A phenylalanine near the end of one helix marks this site on the target, a Fic family protein from Olsenella phocaeensis (the sequence may be one domain of it). Beside it lie an acidic loop and a largely hydrophobic surface between helices. All structures and outcomes here were predicted computationally, and none was verified experimentally.

Target: MTEDWNRPVDLSPEMASALVEAIMQIYSGIIHGNGSQSLAISDSPETQGAIESAVTASLCSHFGQYPCDSCVGQIVKLSTLIAKDHCFPDGNKRTAIVVLMALMKFFVDEDATVDCSQEIMADIVQQIASCGEEKLDAYQRALTAFVLDCLVIGSGERTPSGGIYYASGLSRFRE

Starting minibinder: MRESIAEIMRTYSADEVVEAVYALIKEGDDFKEFLREIRKEIKKSDPKNRPKYFKVFFLVVTEFLINEFRN

Predicted starting complex, target first:
Amino acid sequence: MTEDWNRPVDLSPEMASALVEAIMQIYSGIIHGNGSQSLAISDSPETQGAIESAVTASLCSHFGQYPCDSCVGQIVKLSTLIAKDHCFPDGNKRTAIVVLMALMKFFVDEDATVDCSQEIMADIVQQIASCGEEKLDAYQRALTAFVLDCLVIGSGERTPSGGIYYASGLSRFRE
Amino acid sequence: MRESIAEIMRTYSADEVVEAVYALIKEGDDFKEFLREIRKEIKKSDPKNRPKYFKVFFLVVTEFLINEFRN
């Protein structure tokens, strides 16, 4: 049985555009520490195009088909694509993780958190971003399962099977 | 006196709302309630207004997350 909040989503073009704009502002702020003065990166057609492609590929339907069979799967897909399309300094990994956590709060619950350090998440996302395309889908599914295992809604309650799997989670990605 | 989220979003730009909410976040006030109200209004709002609500929500949440990890 799929939870209502984990059903796949299909963003309208206007919603997708708003998300792209927001991601560009966040990325610029992370890289330069000042969002409005750092928008020079947002003027790059290549960077904006890559983010537009990532948002469309992860959160929009194509010919009536969702990119993933779950919302969390789509969120994970977006996060890993952000990291993969921008193989630059750690700022890209931080952007990817901040976007993942913010979208969990939006789609799942405003009190939703992923009970895993940002450093561990960044390492996992970086490993996925550097994998061959043949393995990408399997790794994204493994991260989706890991995020669901770490999901906490409200005052520290864990979802079923939400244990601490940092070491085992990393071993999953080596298979 | 507090205005409704819908009235605020009609009156001010997304950037103005985000900046005002950042000040409230620094004071530790109403952060969760603001997020809850925005998510509720998105479901009720005219589809043409949803992108603005979404952008505000996303920027507010991420500013909090970014500030927690300042080095």

In the 71-residue starting binder, helix 4 lay along the hydrophobic surface, while helix 3 reached target F106 and the acidic loop, D109 to D111. A script chose the mutations, always of binder residues, and applied them to the running best.

## Design 1: L35M

L35M replaced a helix 3 leucine that grazed target E110. The mutation was predicted to be tolerated, with no clear benefit, and was not kept. Methionine made the same marginal contact, and binder R39 added a hydrogen bond to the backbone of target K105.

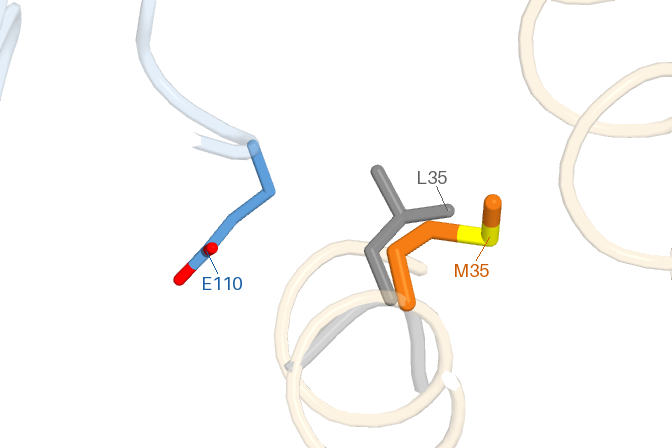
L35M near target E110, with the old binder overlaid on the new pose, the old side chain gray, the new one orange and target residues blue. Here and below, any dashes link polar atoms that lie close in one sampled model; the text goes by what most predictions agree on, which may be fewer bonds.

## Design 2: D15T and V61M

D15T altered a helix 2 aspartate that brushed target Q25, and V61M lengthened a helix 4 valine resting against target A102 and K105. The pair underperformed in silico and was dropped. The binder could not be placed reliably. Methionine may have crowded the target helix, but neither mutation was tested alone.

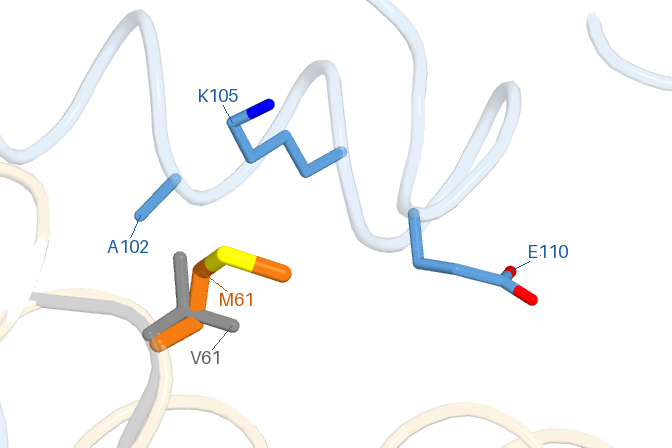
V61M with target A102, K105 and E110.

## Design 3: I66V

I66V shortened a helix 4 side chain in contact with target I30 and V98. The ranking was essentially unchanged, so isoleucine stayed. Valine reached only I30, but binder F69 now met V98, which may have compensated.

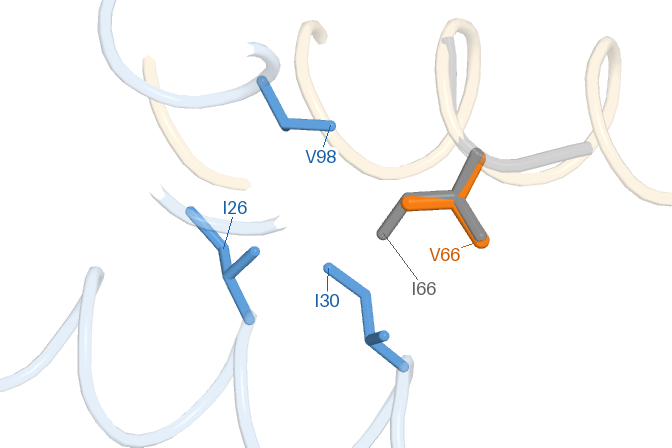
I66V with target I26, I30 and V98.

## Design 4: P51K

P51K replaced a proline early in helix 4 that sat against target E14 and M15. This was a predicted loss and was discarded. No dependable pose emerged, although nearby glutamates might have suited a positive charge. Lysine may be too long for this close approach.

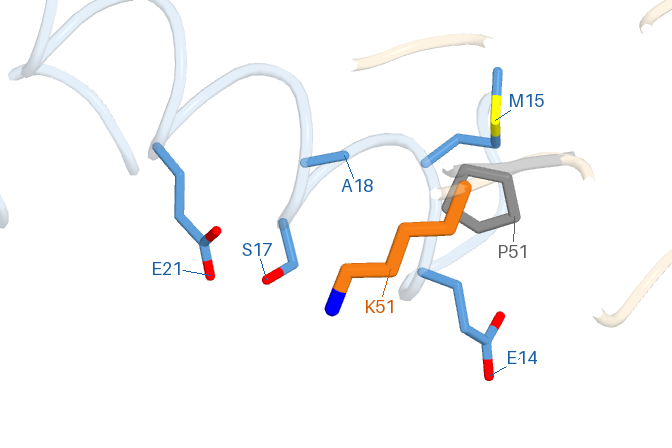
P51K with target E14, M15, S17, A18 and E21.

## Design 5: I42T

I42T put a smaller, polar residue in helix 3, where isoleucine touched target F106. A large predicted gain made this the running best. Threonine kept the F106 contact, and binder R39 gained a hydrogen bond to the backbone of target K105. That bond had also appeared in design 1 without benefit, so the contacts do not explain the gain.

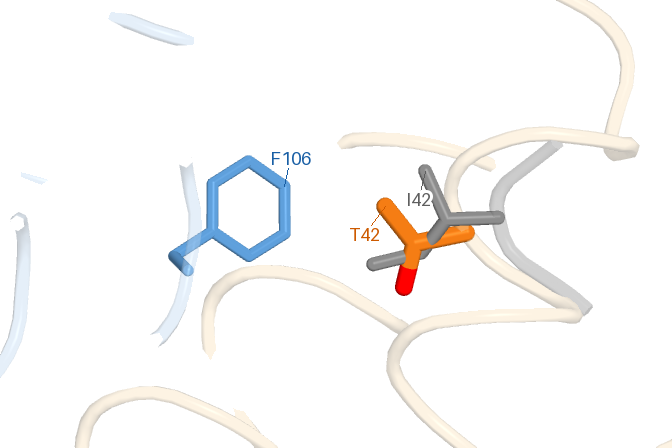
I42T beside target F106, with the old binder overlaid on the new pose.

## Design 6: F58W

F58W enlarged a central helix 4 residue nestled among target L19, A22, I23, I26, V99, A102 and L103. The design ranked far worse, and phenylalanine was retained. The complex had no reliable geometry, probably because the indole ring was too bulky for this hydrophobic pocket.

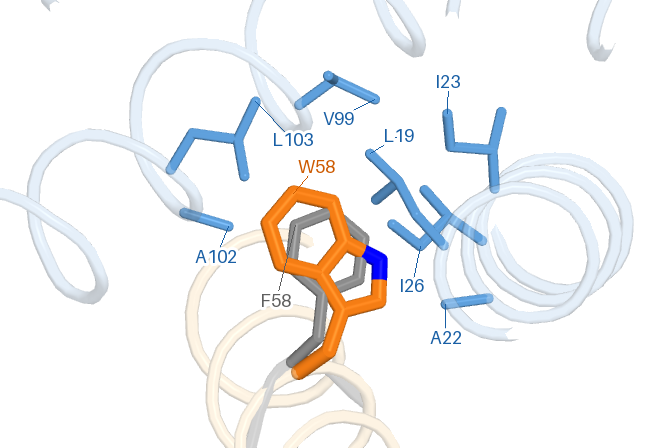
F58W with target L19, A22, I23, I26, V99, A102 and L103.

## Design 7: F57L and F69W

F57L removed a helix 4 ring lying against target K105 and F106, while F69W enlarged one near target Q118. Together they were predicted to be severely damaging and were rejected. The binder's position became uncertain. Lost aromatic packing at 57, added bulk at 69, or both could have been responsible.

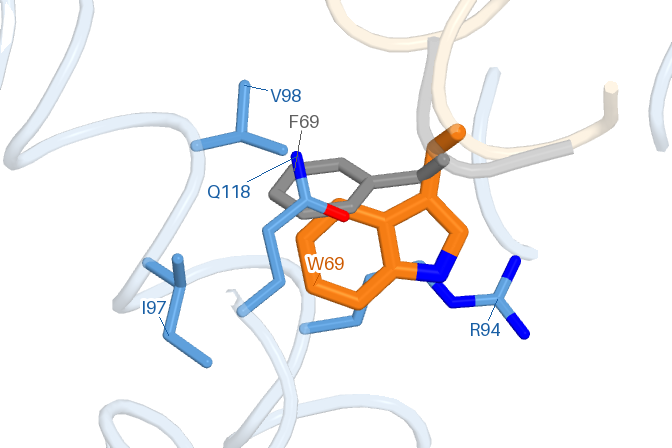
F69W with target R94, I97, V98 and Q118.

## Design 8: R39V and F57M

R39V removed a helix 3 arginine that formed a salt bridge with target E110, touched F106 and D109, and hydrogen-bonded to the backbone of K105, F106 and V108. F57M replaced the ring against target K105 and F106. The pair underperformed badly in silico and was not kept.

In a shifted pose, valine touched only target E110 and methionine only F106. Binder R36 lost a salt bridge to E110, although R36, K40 and K43 found new contacts. Losing the arginine's polar network is a plausible cause, but its effect could not be separated from that of F57M.

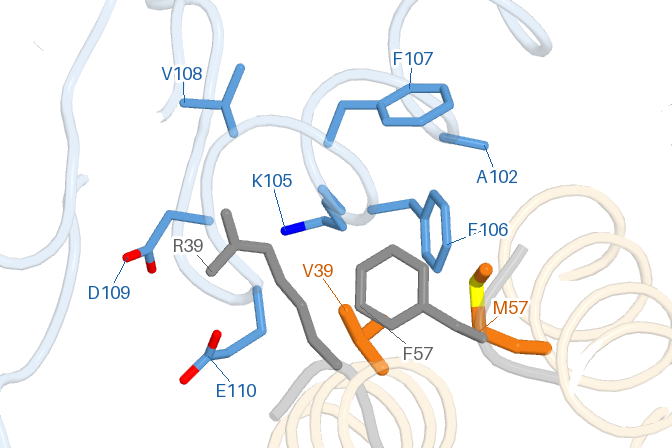
R39V and F57M with target A102 and the stretch from K105 to E110.

## Design 9: V17Y

V17Y enlarged a helix 2 valine that touched F173, near the target's C-terminus. The design ranked worse and was set aside. Tyrosine found no stable partner, and the binder moved. Its R39 gained a hydrogen bond to the backbone of target F107, but its K55 lost one to target Q25. The larger ring may have disturbed how the binder sat.

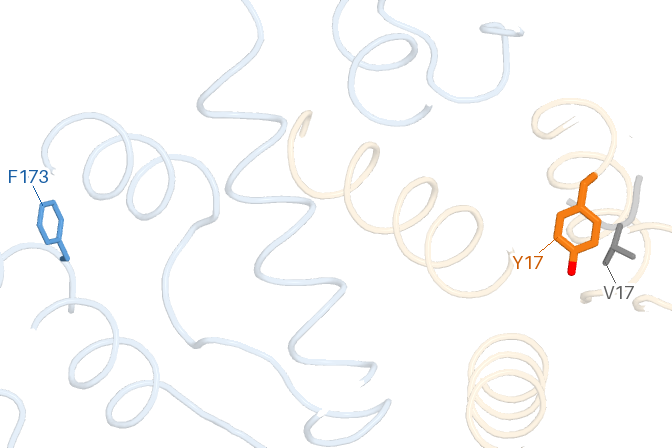
V17Y with target F173.

## Design 10: R2L and F54V

R2L changed a loop residue with no consistent target contact, and F54V removed a helix 4 ring seated among target M15, L19, L103 and F106. A large predicted loss ruled out the pair. No trustworthy pose was obtained. Valine's inability to fill that pocket is the likelier explanation, though F54V was not isolated.

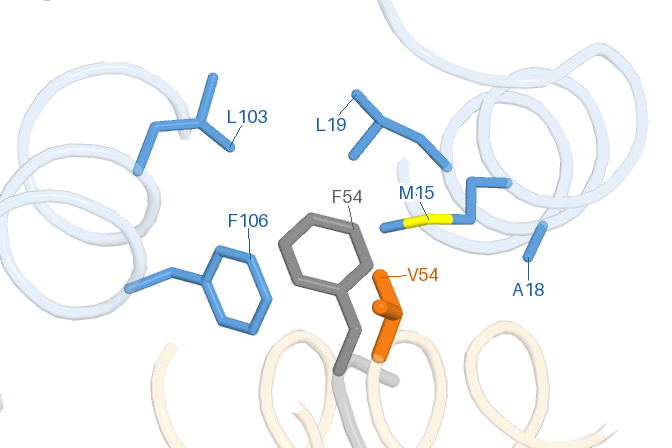
F54V with target M15, A18, L19, L103 and F106.

## Design 11: L59T

L59T shortened a helix 4 leucine lying against target A22 and Q25. It was predicted to be highly damaging, so leucine remained. The binder had no well-defined placement. Threonine offers less nonpolar surface and favors helices less, and either property could have mattered.

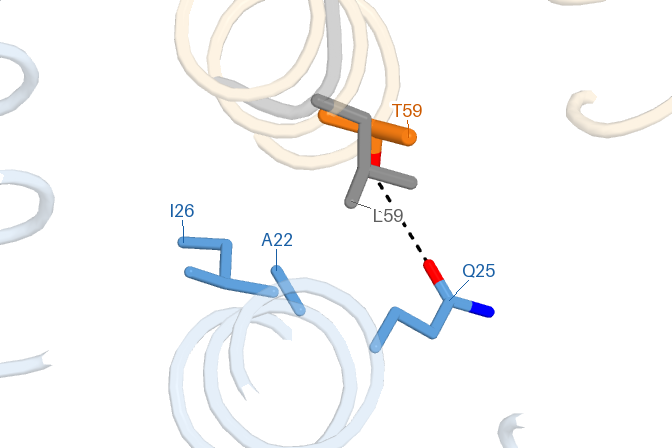
L59T with target A22, Q25 and I26.

## Design 12: F58L

F58L placed a smaller hydrophobic residue in the pocket where phenylalanine touched target L19, A22, I23, I26, V99, A102 and L103. It outperformed the running best in silico and replaced it, with I42T carried forward.

Leucine contacted only target A22, A102 and L103. Binder R39 added a hydrogen bond to the backbone of target F107, and binder K55 settled against target E21. Together with the tryptophan result, this suggests a tight pocket where less bulk lets the helix seat better.

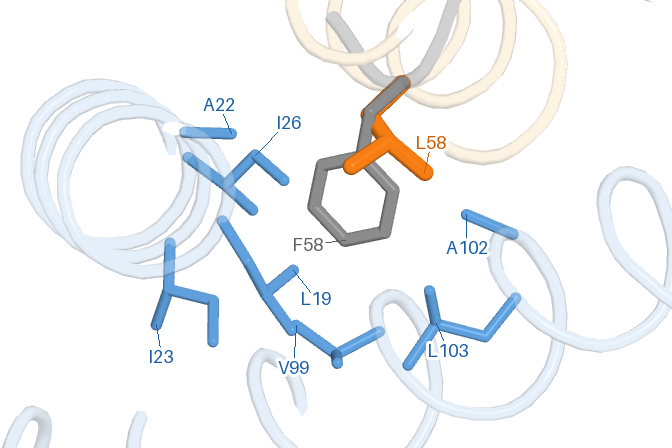
F58L with target L19, A22, I23, I26, V99, A102 and L103.

## Design 13: P51A

P51A substituted alanine for the proline against target E14 and M15. The prediction was neutral, and the mutation was not adopted. Alanine preserved both contacts, while binder L65 and I66 reached target V98. Given the lysine result, small size may matter more here than the proline ring.

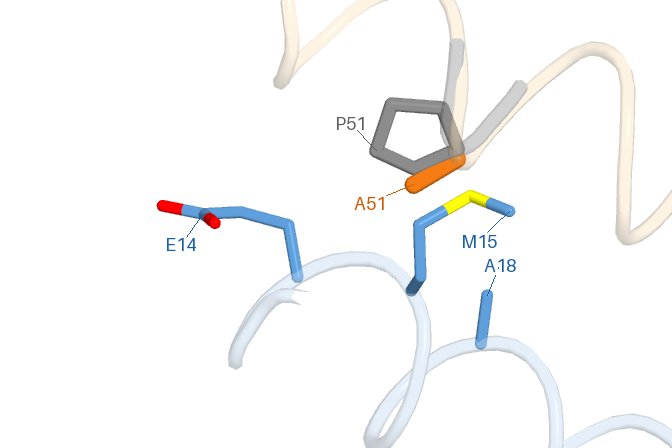
P51A with target E14, M15 and A18.

## Design 14: A14K

A14K introduced a positive charge at a helix 2 position with no persistent target contact. The result was a predicted loss, and alanine was kept. Lysine also found no lasting partner, yet the pose shifted. The contacts offer no explanation.

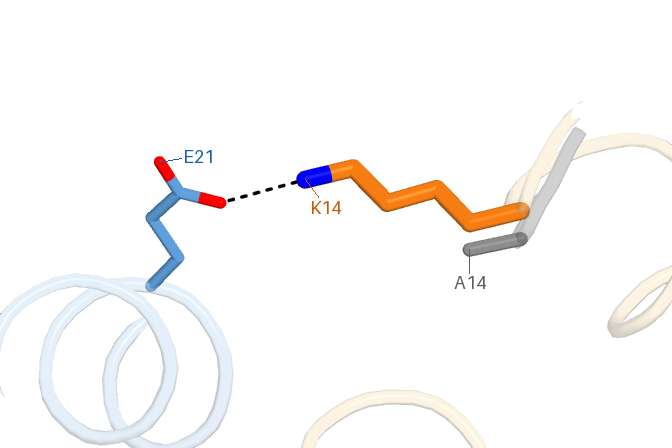
A14K with target E21.

## Design 15: L24R and L35I

L24R replaced a helix 2 leucine that grazed target Y165 and G169, and L35I changed a helix 3 leucine that by now had no regular target contact. The combination was predicted to be advantageous and became the running best, retaining I42T and F58L.

The binder moved, with I35 against target E110 and R24 making no sustained contact. Binder D15 hydrogen-bonded to target Q25 and binder K43 met target F106, although binder R70 approached the like charge of target R94. Binder R39 lost its bond to target F107, and binder L58 its contact with target L103. The new seating may explain the gain, but neither mutation can be credited alone.

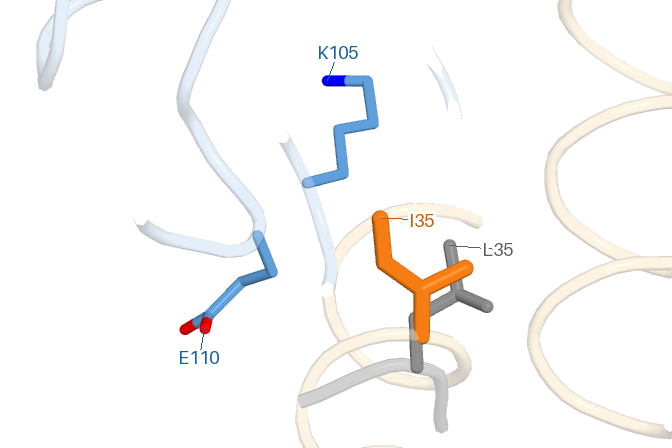
L35I with target K105 and E110.

## Design 16: F54Y

F54Y added a hydroxyl to the ring among target M15, L19, L103 and F106. The design ranked far worse and was discarded. Tyrosine kept M15, L19 and F106 but lost L103, and binder K43 left F106. The hydroxyl probably fitted poorly in this nonpolar pocket.

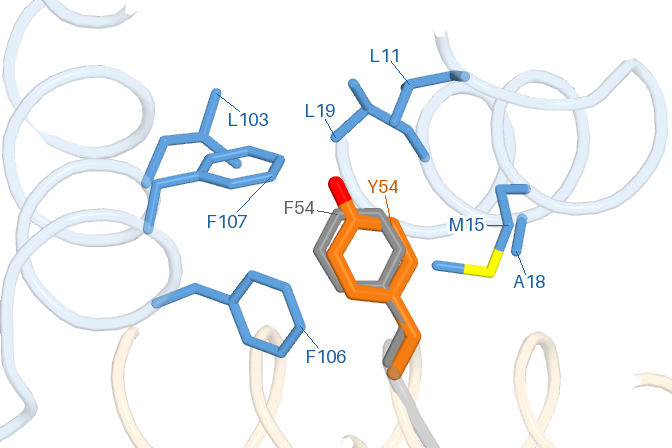
F54Y with target L11, M15, A18, L19, L103, F106 and F107.

## Design 17: L58R

L58R put a charged side chain where leucine now touched target L19, A22 and A102. The predicted loss was large, and leucine stayed. The complex could not be modelled with confidence, consistent with the cost of burying a long, charged residue in a tight hydrophobic pocket.

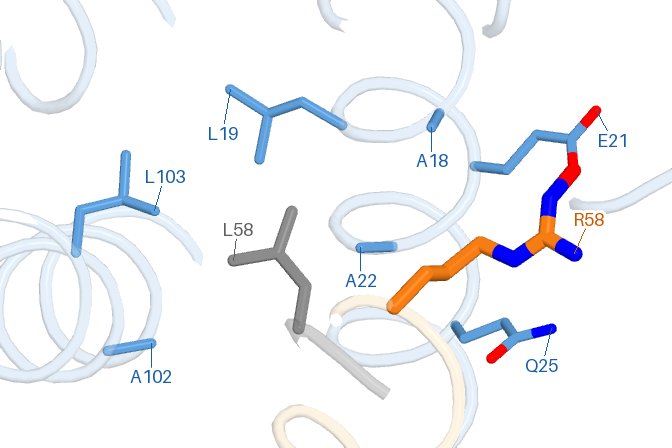
L58R with target A18, L19, E21, A22, Q25, A102 and L103.

## Design 18: P51A

P51A was tested again on the updated binder, whose proline still touched target E14 and M15. It was again predicted to be tolerated without improvement and was not kept. Alanine held both contacts. At the helix's far end, binder F69 left target R94, and binder R70 moved away from target G33 and R94, so lost packing may have offset reduced repulsion.

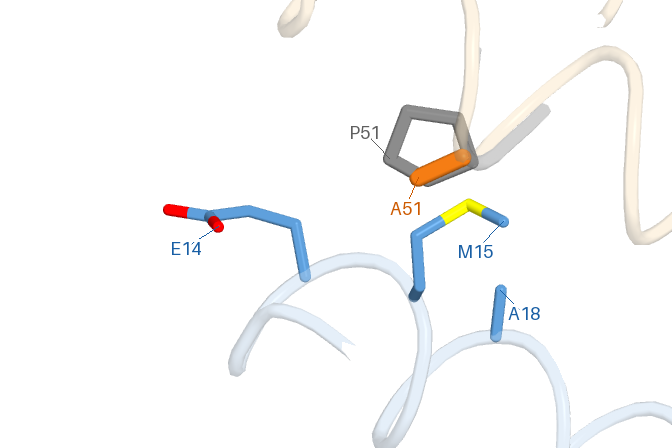
P51A with target E14, M15 and A18.

## What the predictions favor

The overall best was design 15, carrying L24R, L35I, I42T and F58L. It ranked far better than the start, and its predicted interface was confident.

Final minibinder: MRESIAEIMRTYSADEVVEAVYARIKEGDDFKEFIREIRKETKKSDPKNRPKYFKVFLLVVTEFLINEFRN

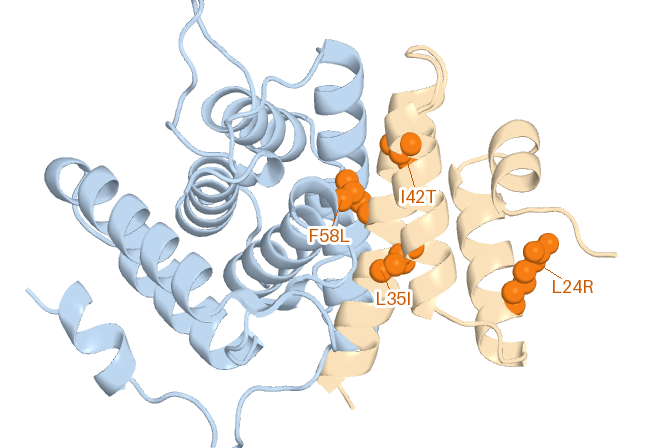
The whole final complex, with the target pale blue, the binder pale orange and side chains that differ from the start as orange spheres.

The predictions favor a binder helix with closely fitted nonpolar side chains. Position 54 suits phenylalanine, against target M15, L19 and F106. Position 58 prefers leucine to phenylalanine, against target L19, A22 and A102. Position 59 suits leucine, against target A22 and Q25, and position 51 a small residue, proline or alanine. Binder V61, T62, L65 and I66 extend the packing over target A102, I26, V98 and I30, with valine also tolerated at 66.

Around target F106, the predictions favor threonine over isoleucine at binder position 42. They also support keeping binder F57 and R39, the latter pairing with target E110 and the nearby backbone, although both were only mutated in combination. Binder K55 supplies polar contacts to target E21 and Q25.

The predictions argue against tryptophan or arginine at binder position 58, tyrosine at 54, threonine at 59 and lysine at 51, and against the larger residues tried at 14 and 17. Overall, fit appeared to matter more than the extent of contact.